Side-chain changes in a nanobody against a TipAS domain

The target was the TipAS antibiotic-recognition domain-containing protein.

Target sequence: MSTEERQFTPEEEEYIRGCWDRTITKLVELFDGKTATDDPRALDTLAEHHGWIMEYWPIDFDMYIELGRFYVAFPEPYARFEAFRTGLADYVAEIVEAYARERRPQ

Starting nanobody, numbered sequentially along the chain: QVQLVESGGGSVQAGGSLRLSCAASGRTSGIPLMAWFRQAPGKERENVAVIVPLLGSTYYAESVKGRFTISRDNAKNTVYLQMNSLKPEDTAVYYCAAASKFSIRLTDAGLYDYWGQGTQVTVSS

Co-folded model of the target and the binder:
């Protein structure tokens, strides 16, 4: 199967979606612990998520930042964050922007 | 390169349904965004629906929300637009589009690098 015709298997898609679930769990823990949005632990959480999904979906840094912005700006994912904790979506939005500022490759 | 081919257009009376298909071929692995746009005579091309294929997340224009559904068949590398409760105002040429980059400006036609030829949908009263 050539890379031009490769489709993700159901197992690969589930892995990618599961990465997001693990990431949400960590973000909730950081939020509950009042961790600053530019703390290395918060930024590492995004870096870990990016590294995990790149196994199958090789998106670069800029595309990853846009994905983070999508999750915190669009109604469905925004509401999902808020269902975990009031204010979580805005907290994560600050982490995404701090990540964009502080972790951009040279 | 990515090639997109639409099918499923046609004529239908108001209240009817149609299902559009968009078959993708070429370098399709990891395409971050696919969308349907439409253009009615004398109007600008407008976004109808967007899908993020790997995540299954979708977006719909307000004018079609609740009536249209974008979906994907991963095995066939095909995106669909199920159009229910069609109205004369839905008459347009419908285009499938794909973007090589992810951006939150999902509804901006300028984001999309690849376009199909279009398929005509005509809804008569």
């Amino acid at each position: 199967m050539s890379t031009e015709e490769r489709q993700f298997t159901p197992e690969e898609e589930e892995y990618i979606r599961g990465c997001w679930d693990r990431t949400i769990t960590k973000l909730v823990e950081l939020f509950d612990g009042k961790t600053a949005t530019d703390d290395p632990r918060a930024l590492d959480t995004l870096a870990e998520h990016h590294g995990w999904i790149m196994e199958y979906w090789p998106i670069d840094f800029d595309m990853y930042i846009e994905l983070g912005r999508f999750y915190v700006a669009f109604p469905e994912p925004y509401a999902r964050f808020e269902a975990f904790r009031t204010g979580l979506a805005d907290y994560v939005a600050e982490i995404v922007e701090a990540y964009a500022r502080e972790r951009r490759p040279q | 390169q990515v090639q997109l081919v639409e099918s499923g257009g046609g004529s239908v009376q108001a209240g009817g349904s149609l299902r559009l298909s968009c078959a993708a071929s070429g370098r399709t692995s990891g395409i971050p965004l696919m969308a349907w746009f439409r253009q009615a005579p004398g109007k600008e091309r407008e976004n109808v629906a967007v899908i993020v294929p790997l995540l299954g997340s979708t977006y719909y224009a307000e004018s079609v929300k609740g009536r249209f559904t974008i979906s994907r068949d991963n095995a066939k590398n095909t995106v669909y637009l199920q159009m229910n409760s069609l109205k004369p105002e839905d008459t347009a040429v419908y285009y499938c589009a794909a973007a090589s980059k992810f951006s939150i400006r999902l509804t901006d036609a300028g984001l999309y690098d690849y376009w199909g030829q279009g398929t005509q949908v005509t809804v008569s009263s």

Every structure and effect on binding described here was computed rather than measured.

1. For binding the target, L55V with F102L was predicted to be severely detrimental, so the starting design remained the reference. The binder's L55, in CDR2, had rested against target W57 and Y71, and its F102, in CDR3, against the helical M63, E66, L67 and F70. The mutant could not be placed reliably. Smaller side chains probably covered this largely hydrophobic surface less well, though neither change was tested alone.

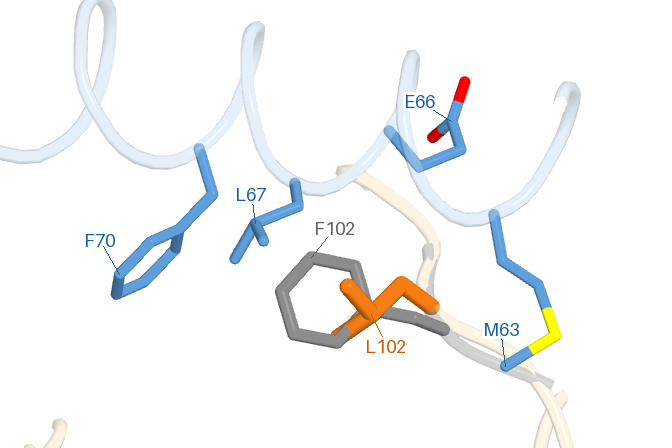
F102L overlaid on the reference pose, with the old side chain gray, the new one orange and target M63, E66, L67 and F70 blue. In every panel, a dashed line is a polar contact in that particular model; only those that persist from model to model count as bonds in the text.

2. P32K with L54F pushed predicted binding upward, and this mutant became the reference. In CDR1, proline had touched only target M63, whereas lysine also reached W57 and I59 and hydrogen-bonded to the P58 backbone. In CDR2, F54 kept target F8 and W57 and exchanged I16 for Y56, giving the ring aromatic neighbours. The binder shifted, bringing its F102 against target W57, while its G30 and L55 lost that residue and its Y59 left target F74. Either change, or both, could explain the gain.

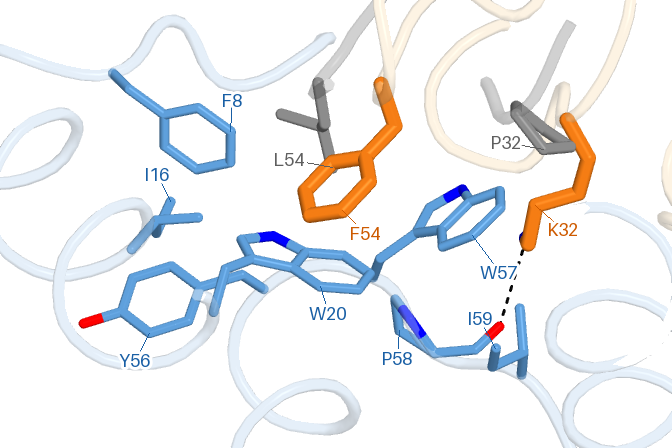
L54F and P32K with target F8, Y56, W57, P58 and I59.

3. The F54Y form of the binder was predicted to grip the target far less tightly. No dependable pose emerged. Tyrosine adds only a hydroxyl, which suggests that the site formed by target F8, Y56 and W57 poorly accommodated the extra length or polarity.

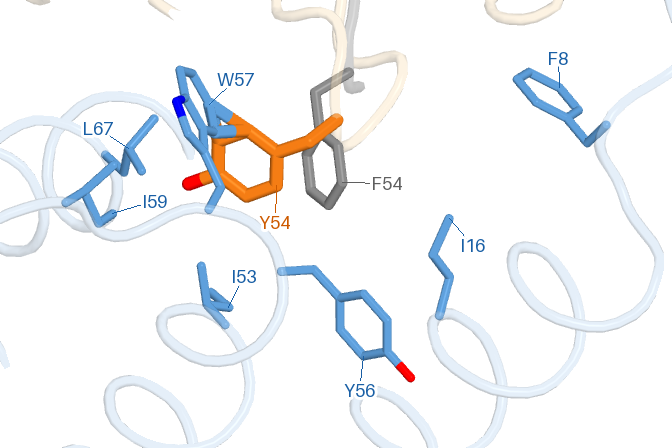
F54Y with target F8, I16, Y56 and W57.

4. Given T28H and F102Y, binding was expected to be greatly diminished. The binder's T28, in CDR1, had only grazed target T3 and E5, while its F102 had lain among target W57, M63, E66, L67 and F70. Burying a hydroxyl there seemed the likelier problem, but the changes came together and the mutant's position was uncertain.

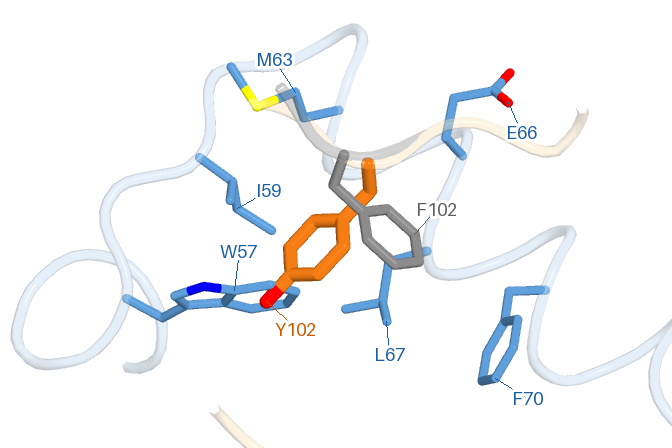
F102Y overlaid on the reference pose, with target W57, M63, E66, L67 and F70.

5. With I104V, the complex was predicted to form much less readily. In CDR3, I104 had made a backbone hydrogen bond to target E66 and leaned on R69, F70 and F74. Valine is one carbon smaller and may have fallen short of that surface, although there was no reliable pose to confirm it.

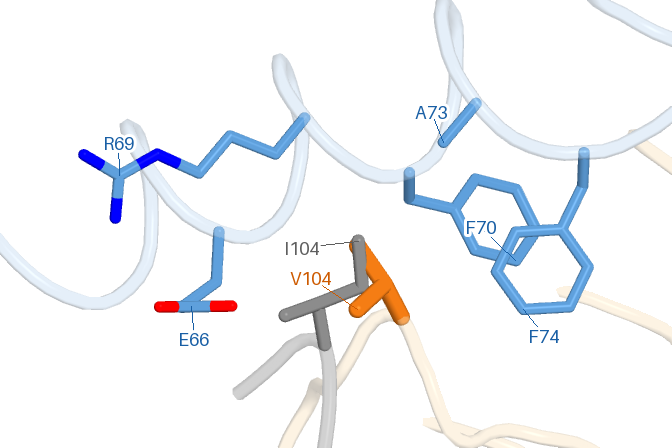
I104V with target E66, R69, F70 and F74.

6. Once S103T was made, the modelled grip was far looser than that of the reference. The binder's S103 had hydrogen-bonded to target E66. Threonine retains a hydroxyl, so its added methyl perhaps crowded the CDR3 loop or turned the hydroxyl away. The mutant had no well-defined placement.

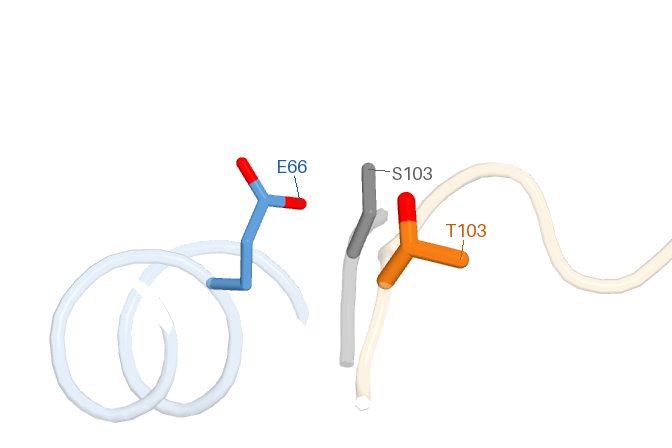
S103T with target E66.

7. As far as predicted binding went, F54L with S103D was highly detrimental. It removed the ring beside target F8, Y56 and W57 and put a negative charge where serine had bonded to target E66. Repulsion between the carboxylates was plausible, but no trustworthy complex emerged and the two effects could not be separated.

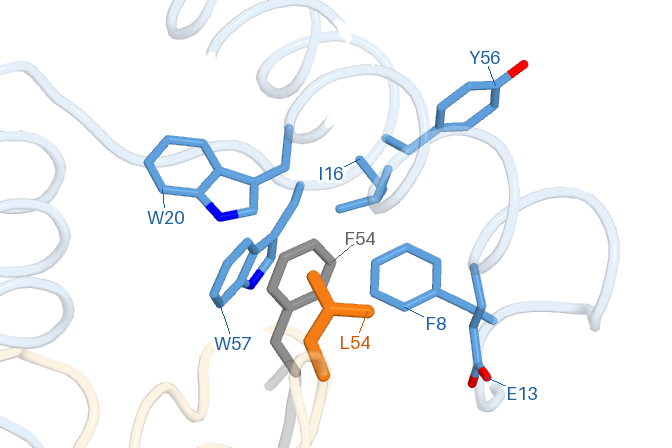
F54L with target F8, I16, Y56 and W57.

8. G26F with F54L drove computed binding sharply downward. Binder position 26, in CDR1, made no lasting contact before or after. L54 touched target I16 instead of Y56, and the pose moved: the binder's Y59 regained target F74, but its F102 lost target W57 and its S103 lost the bond to target E66. Losing the CDR2 ring may thus have disturbed CDR3, though G26F could also have altered its own loop.

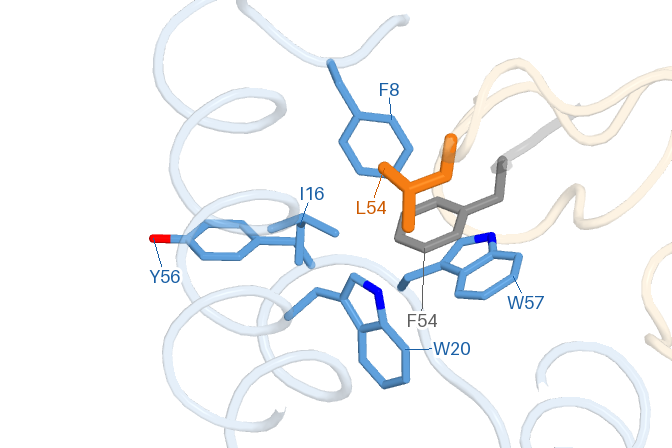
F54L with target F8, I16, W20, Y56 and W57.

9. The F54V binder was expected to hold the target much less tightly. Valine met target F8, I16 and W57 and gained a backbone hydrogen bond to R17, but lost Y56. The binder shifted, and again its F102 left target W57 and its S103 lost the bond to target E66. This lone change supported the idea that F54 helped seat the wider interface.

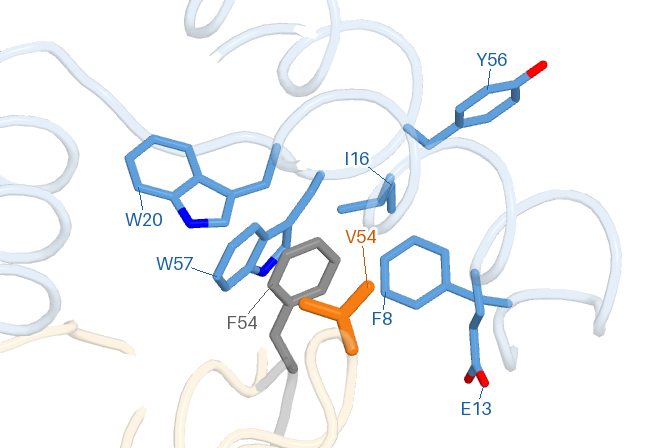
F54V with target F8, I16, Y56 and W57.

10. Given K32M and F54L, the prediction was for diminished binding. Methionine kept target W57, I59 and M63 but, lacking lysine's amine, lost the bond to P58. L54 again traded target Y56 for I16, with the same CDR3 losses. In the shifted pose, framework R72 formed a salt bridge with target E13 and framework N77 touched target Q7, which may have cushioned the decline.

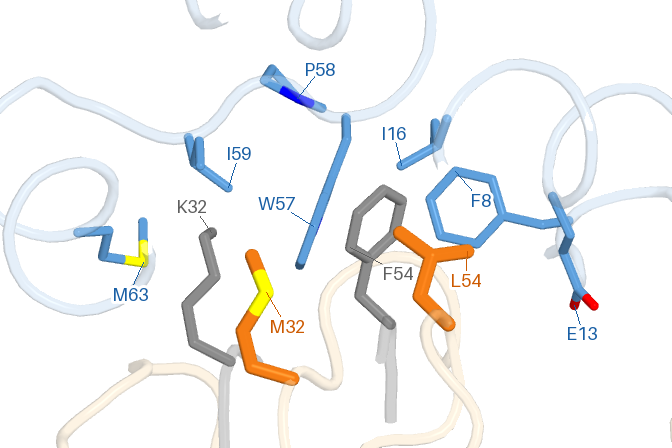
F54L and K32M with target F8, I16, W57, P58, I59 and M63.

11. When the binder underwent I104M, the modelled complex formed far less readily. Methionine preserved the backbone bond to target E66 and the contacts with R69 and F70, but F74 was lost as the pose moved. Together with I104V, this suggested that the site needed isoleucine's particular shape as well as its hydrophobicity.

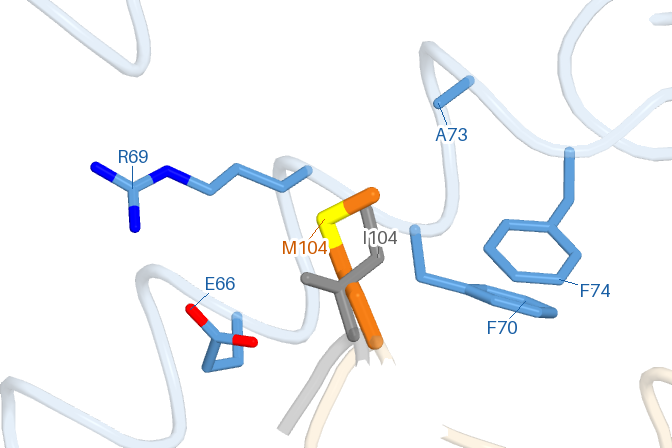
I104M with target E66, R69, F70 and F74.

12. With K32I and F54W in place, the predicted hold was much looser than the reference's. The mutant found no convincing pose. Isoleucine's side chain could not donate a hydrogen bond to target P58, and tryptophan may have been too bulky beside target F8, Y56 and W57. Either could have been responsible.

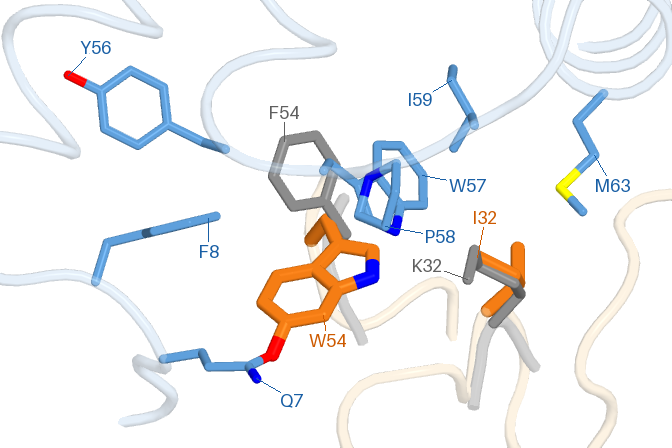
F54W and K32I with target F8, Y56, W57, P58, I59 and M63.

13. For binding, V52I with L106M was computed to be beneficial, and both changes were carried into the reference. Binder position 52, in CDR2, moved from target W57 to F70, and position 106, in CDR3, from target F74 to F70. The longer side chains may have enclosed that ring better, though neither could be credited individually.

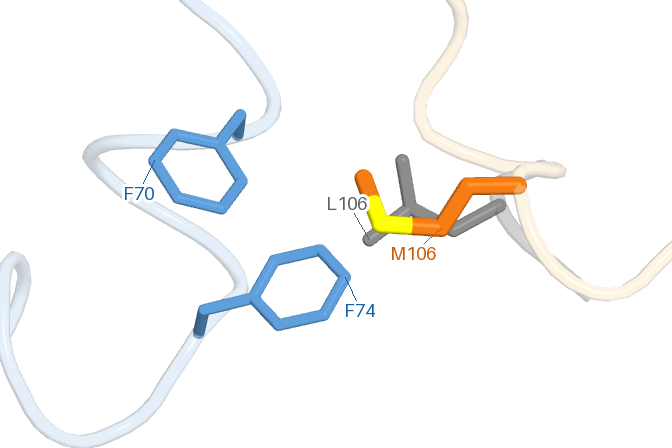
L106M with target F70 and F74.

14. L55F moved predicted binding essentially nowhere and was not kept. The binder's L55 had by now been touching target F70, whereas phenylalanine met W57, L67 and Y71. One hydrophobic patch was apparently traded for another of similar worth.

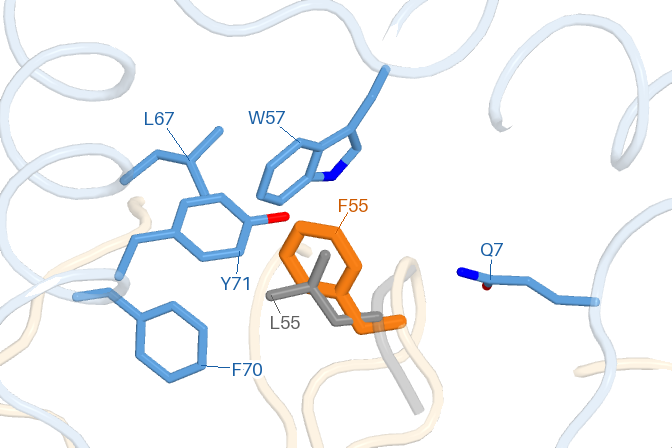
L55F with target W57, L67, F70 and Y71.

15. The binder carrying F54Y and Y59F was modelled as gripping far less tightly. Y54 kept target F8 and W57 but lost Y56. In CDR2, F59 reached target F70 and F74, where tyrosine had made no steady contact, and a shift brought binder I52 and L55 against target W57. These added contacts did not explain the decline, but the earlier F54Y mutant pointed to position 54.

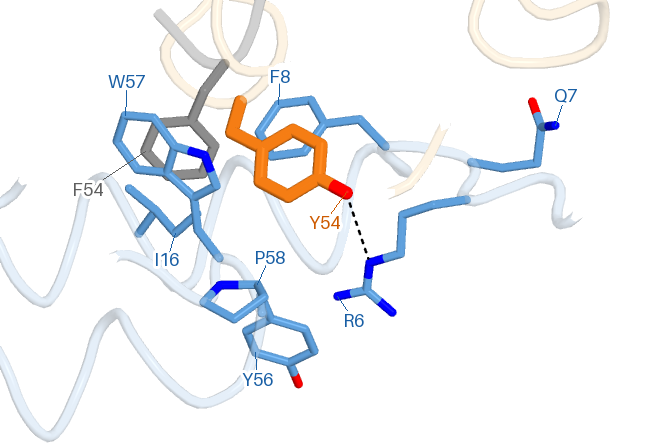
F54Y with target F8, I16, Y56 and W57.

16. Given T107F, binding was expected to improve, and this mutant became the reference. The CDR3 threonine had had no stable partner, whereas phenylalanine lay against target F74. The gain probably came from covering more of that aromatic side chain with a previously idle position.

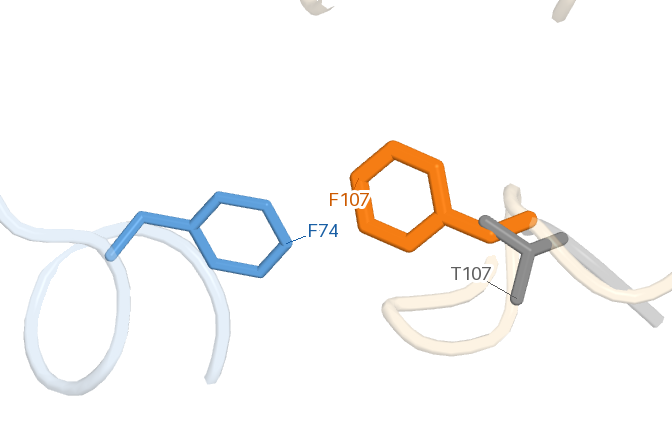
T107F with target F74.

17. After Y59W, the complex was predicted to form less readily. In the current reference, the binder's Y59 touched target F70 and F74, and tryptophan touched the same residues. The contacts therefore gave no explanation, though the larger ring may have fitted less comfortably.

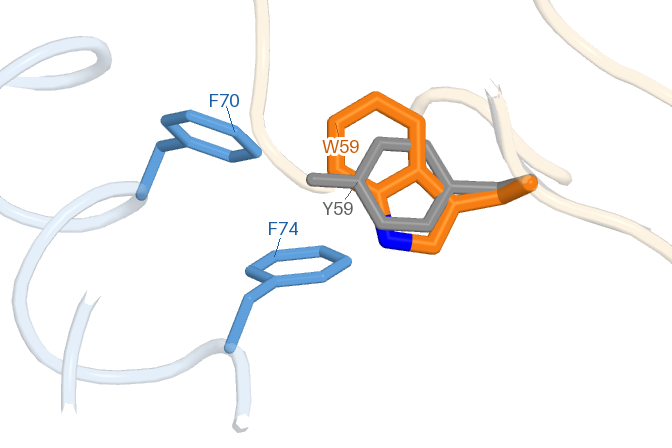
Y59W with target F70 and F74.

18. Once F54W and S103R were made, the computed grip was far looser than that of the reference. W54 retained target F8 and W57 but exchanged I16 and Y56 for I59 and L67. R103 still touched target E66, yet lost serine's hydrogen bond and formed no salt bridge despite the opposite charges. Both side chains may have been too large, but their effects were not separated.

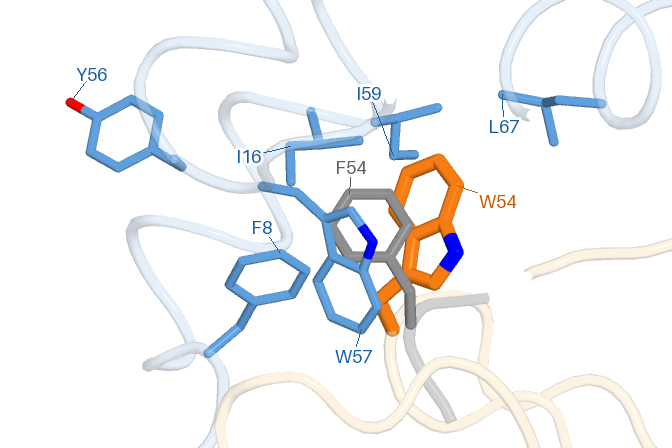
F54W with target F8, I16, Y56, W57, I59 and L67.

The best design was mutant 16, carrying P32K, V52I, L54F, L106M and T107F. It had a confidently modelled interface and was predicted to bind far better than the starting nanobody.

Final sequence: QVQLVESGGGSVQAGGSLRLSCAASGRTSGIKLMAWFRQAPGKERENVAVIIPFLGSTYYAESVKGRFTISRDNAKNTVYLQMNSLKPEDTAVYYCAAASKFSIRMFDAGLYDYWGQGTQVTVSS

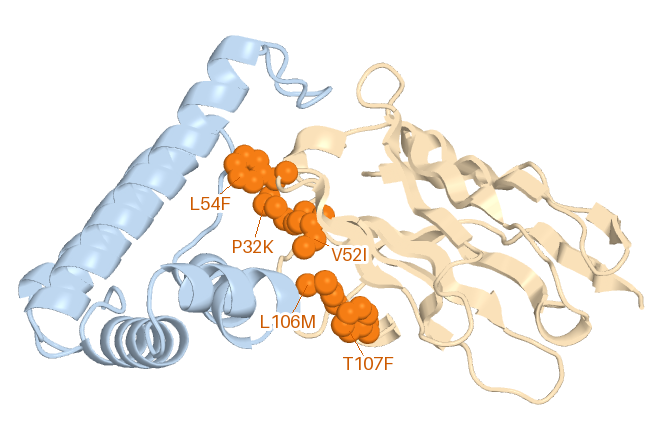
The whole final complex, with the target pale blue, the binder pale orange and side chains that differ from the start as orange spheres.

Overall, the predictions favored closely fitted hydrophobic side chains over the target's aromatic residues. Binder F54 lay against target F8, I16, Y56 and W57, while binder F102 spanned target W57 and the helix from M63 to F70. The binder's I52, L55, Y59, I104, M106 and F107 together covered target F70 and F74, with phenylalanine also tolerated at 55. Hydrogen bonds accompanied this packing, from binder K32 to the backbone of target P58, and from binder S103 and the I104 backbone to target E66.

The predictions disfavored every mutant that replaced the binder's F54, F102, S103 or I104. The evidence was clearest for the single changes F54Y, F54V, S103T and I104V, along with I104M, since F102 was only ever changed in a pair. Enlarging Y59 to tryptophan was also unfavorable. Against this target, they favored preserving the shape of that core, avoiding even conservative substitutions, and extending hydrophobic coverage at its edge, as F107 did.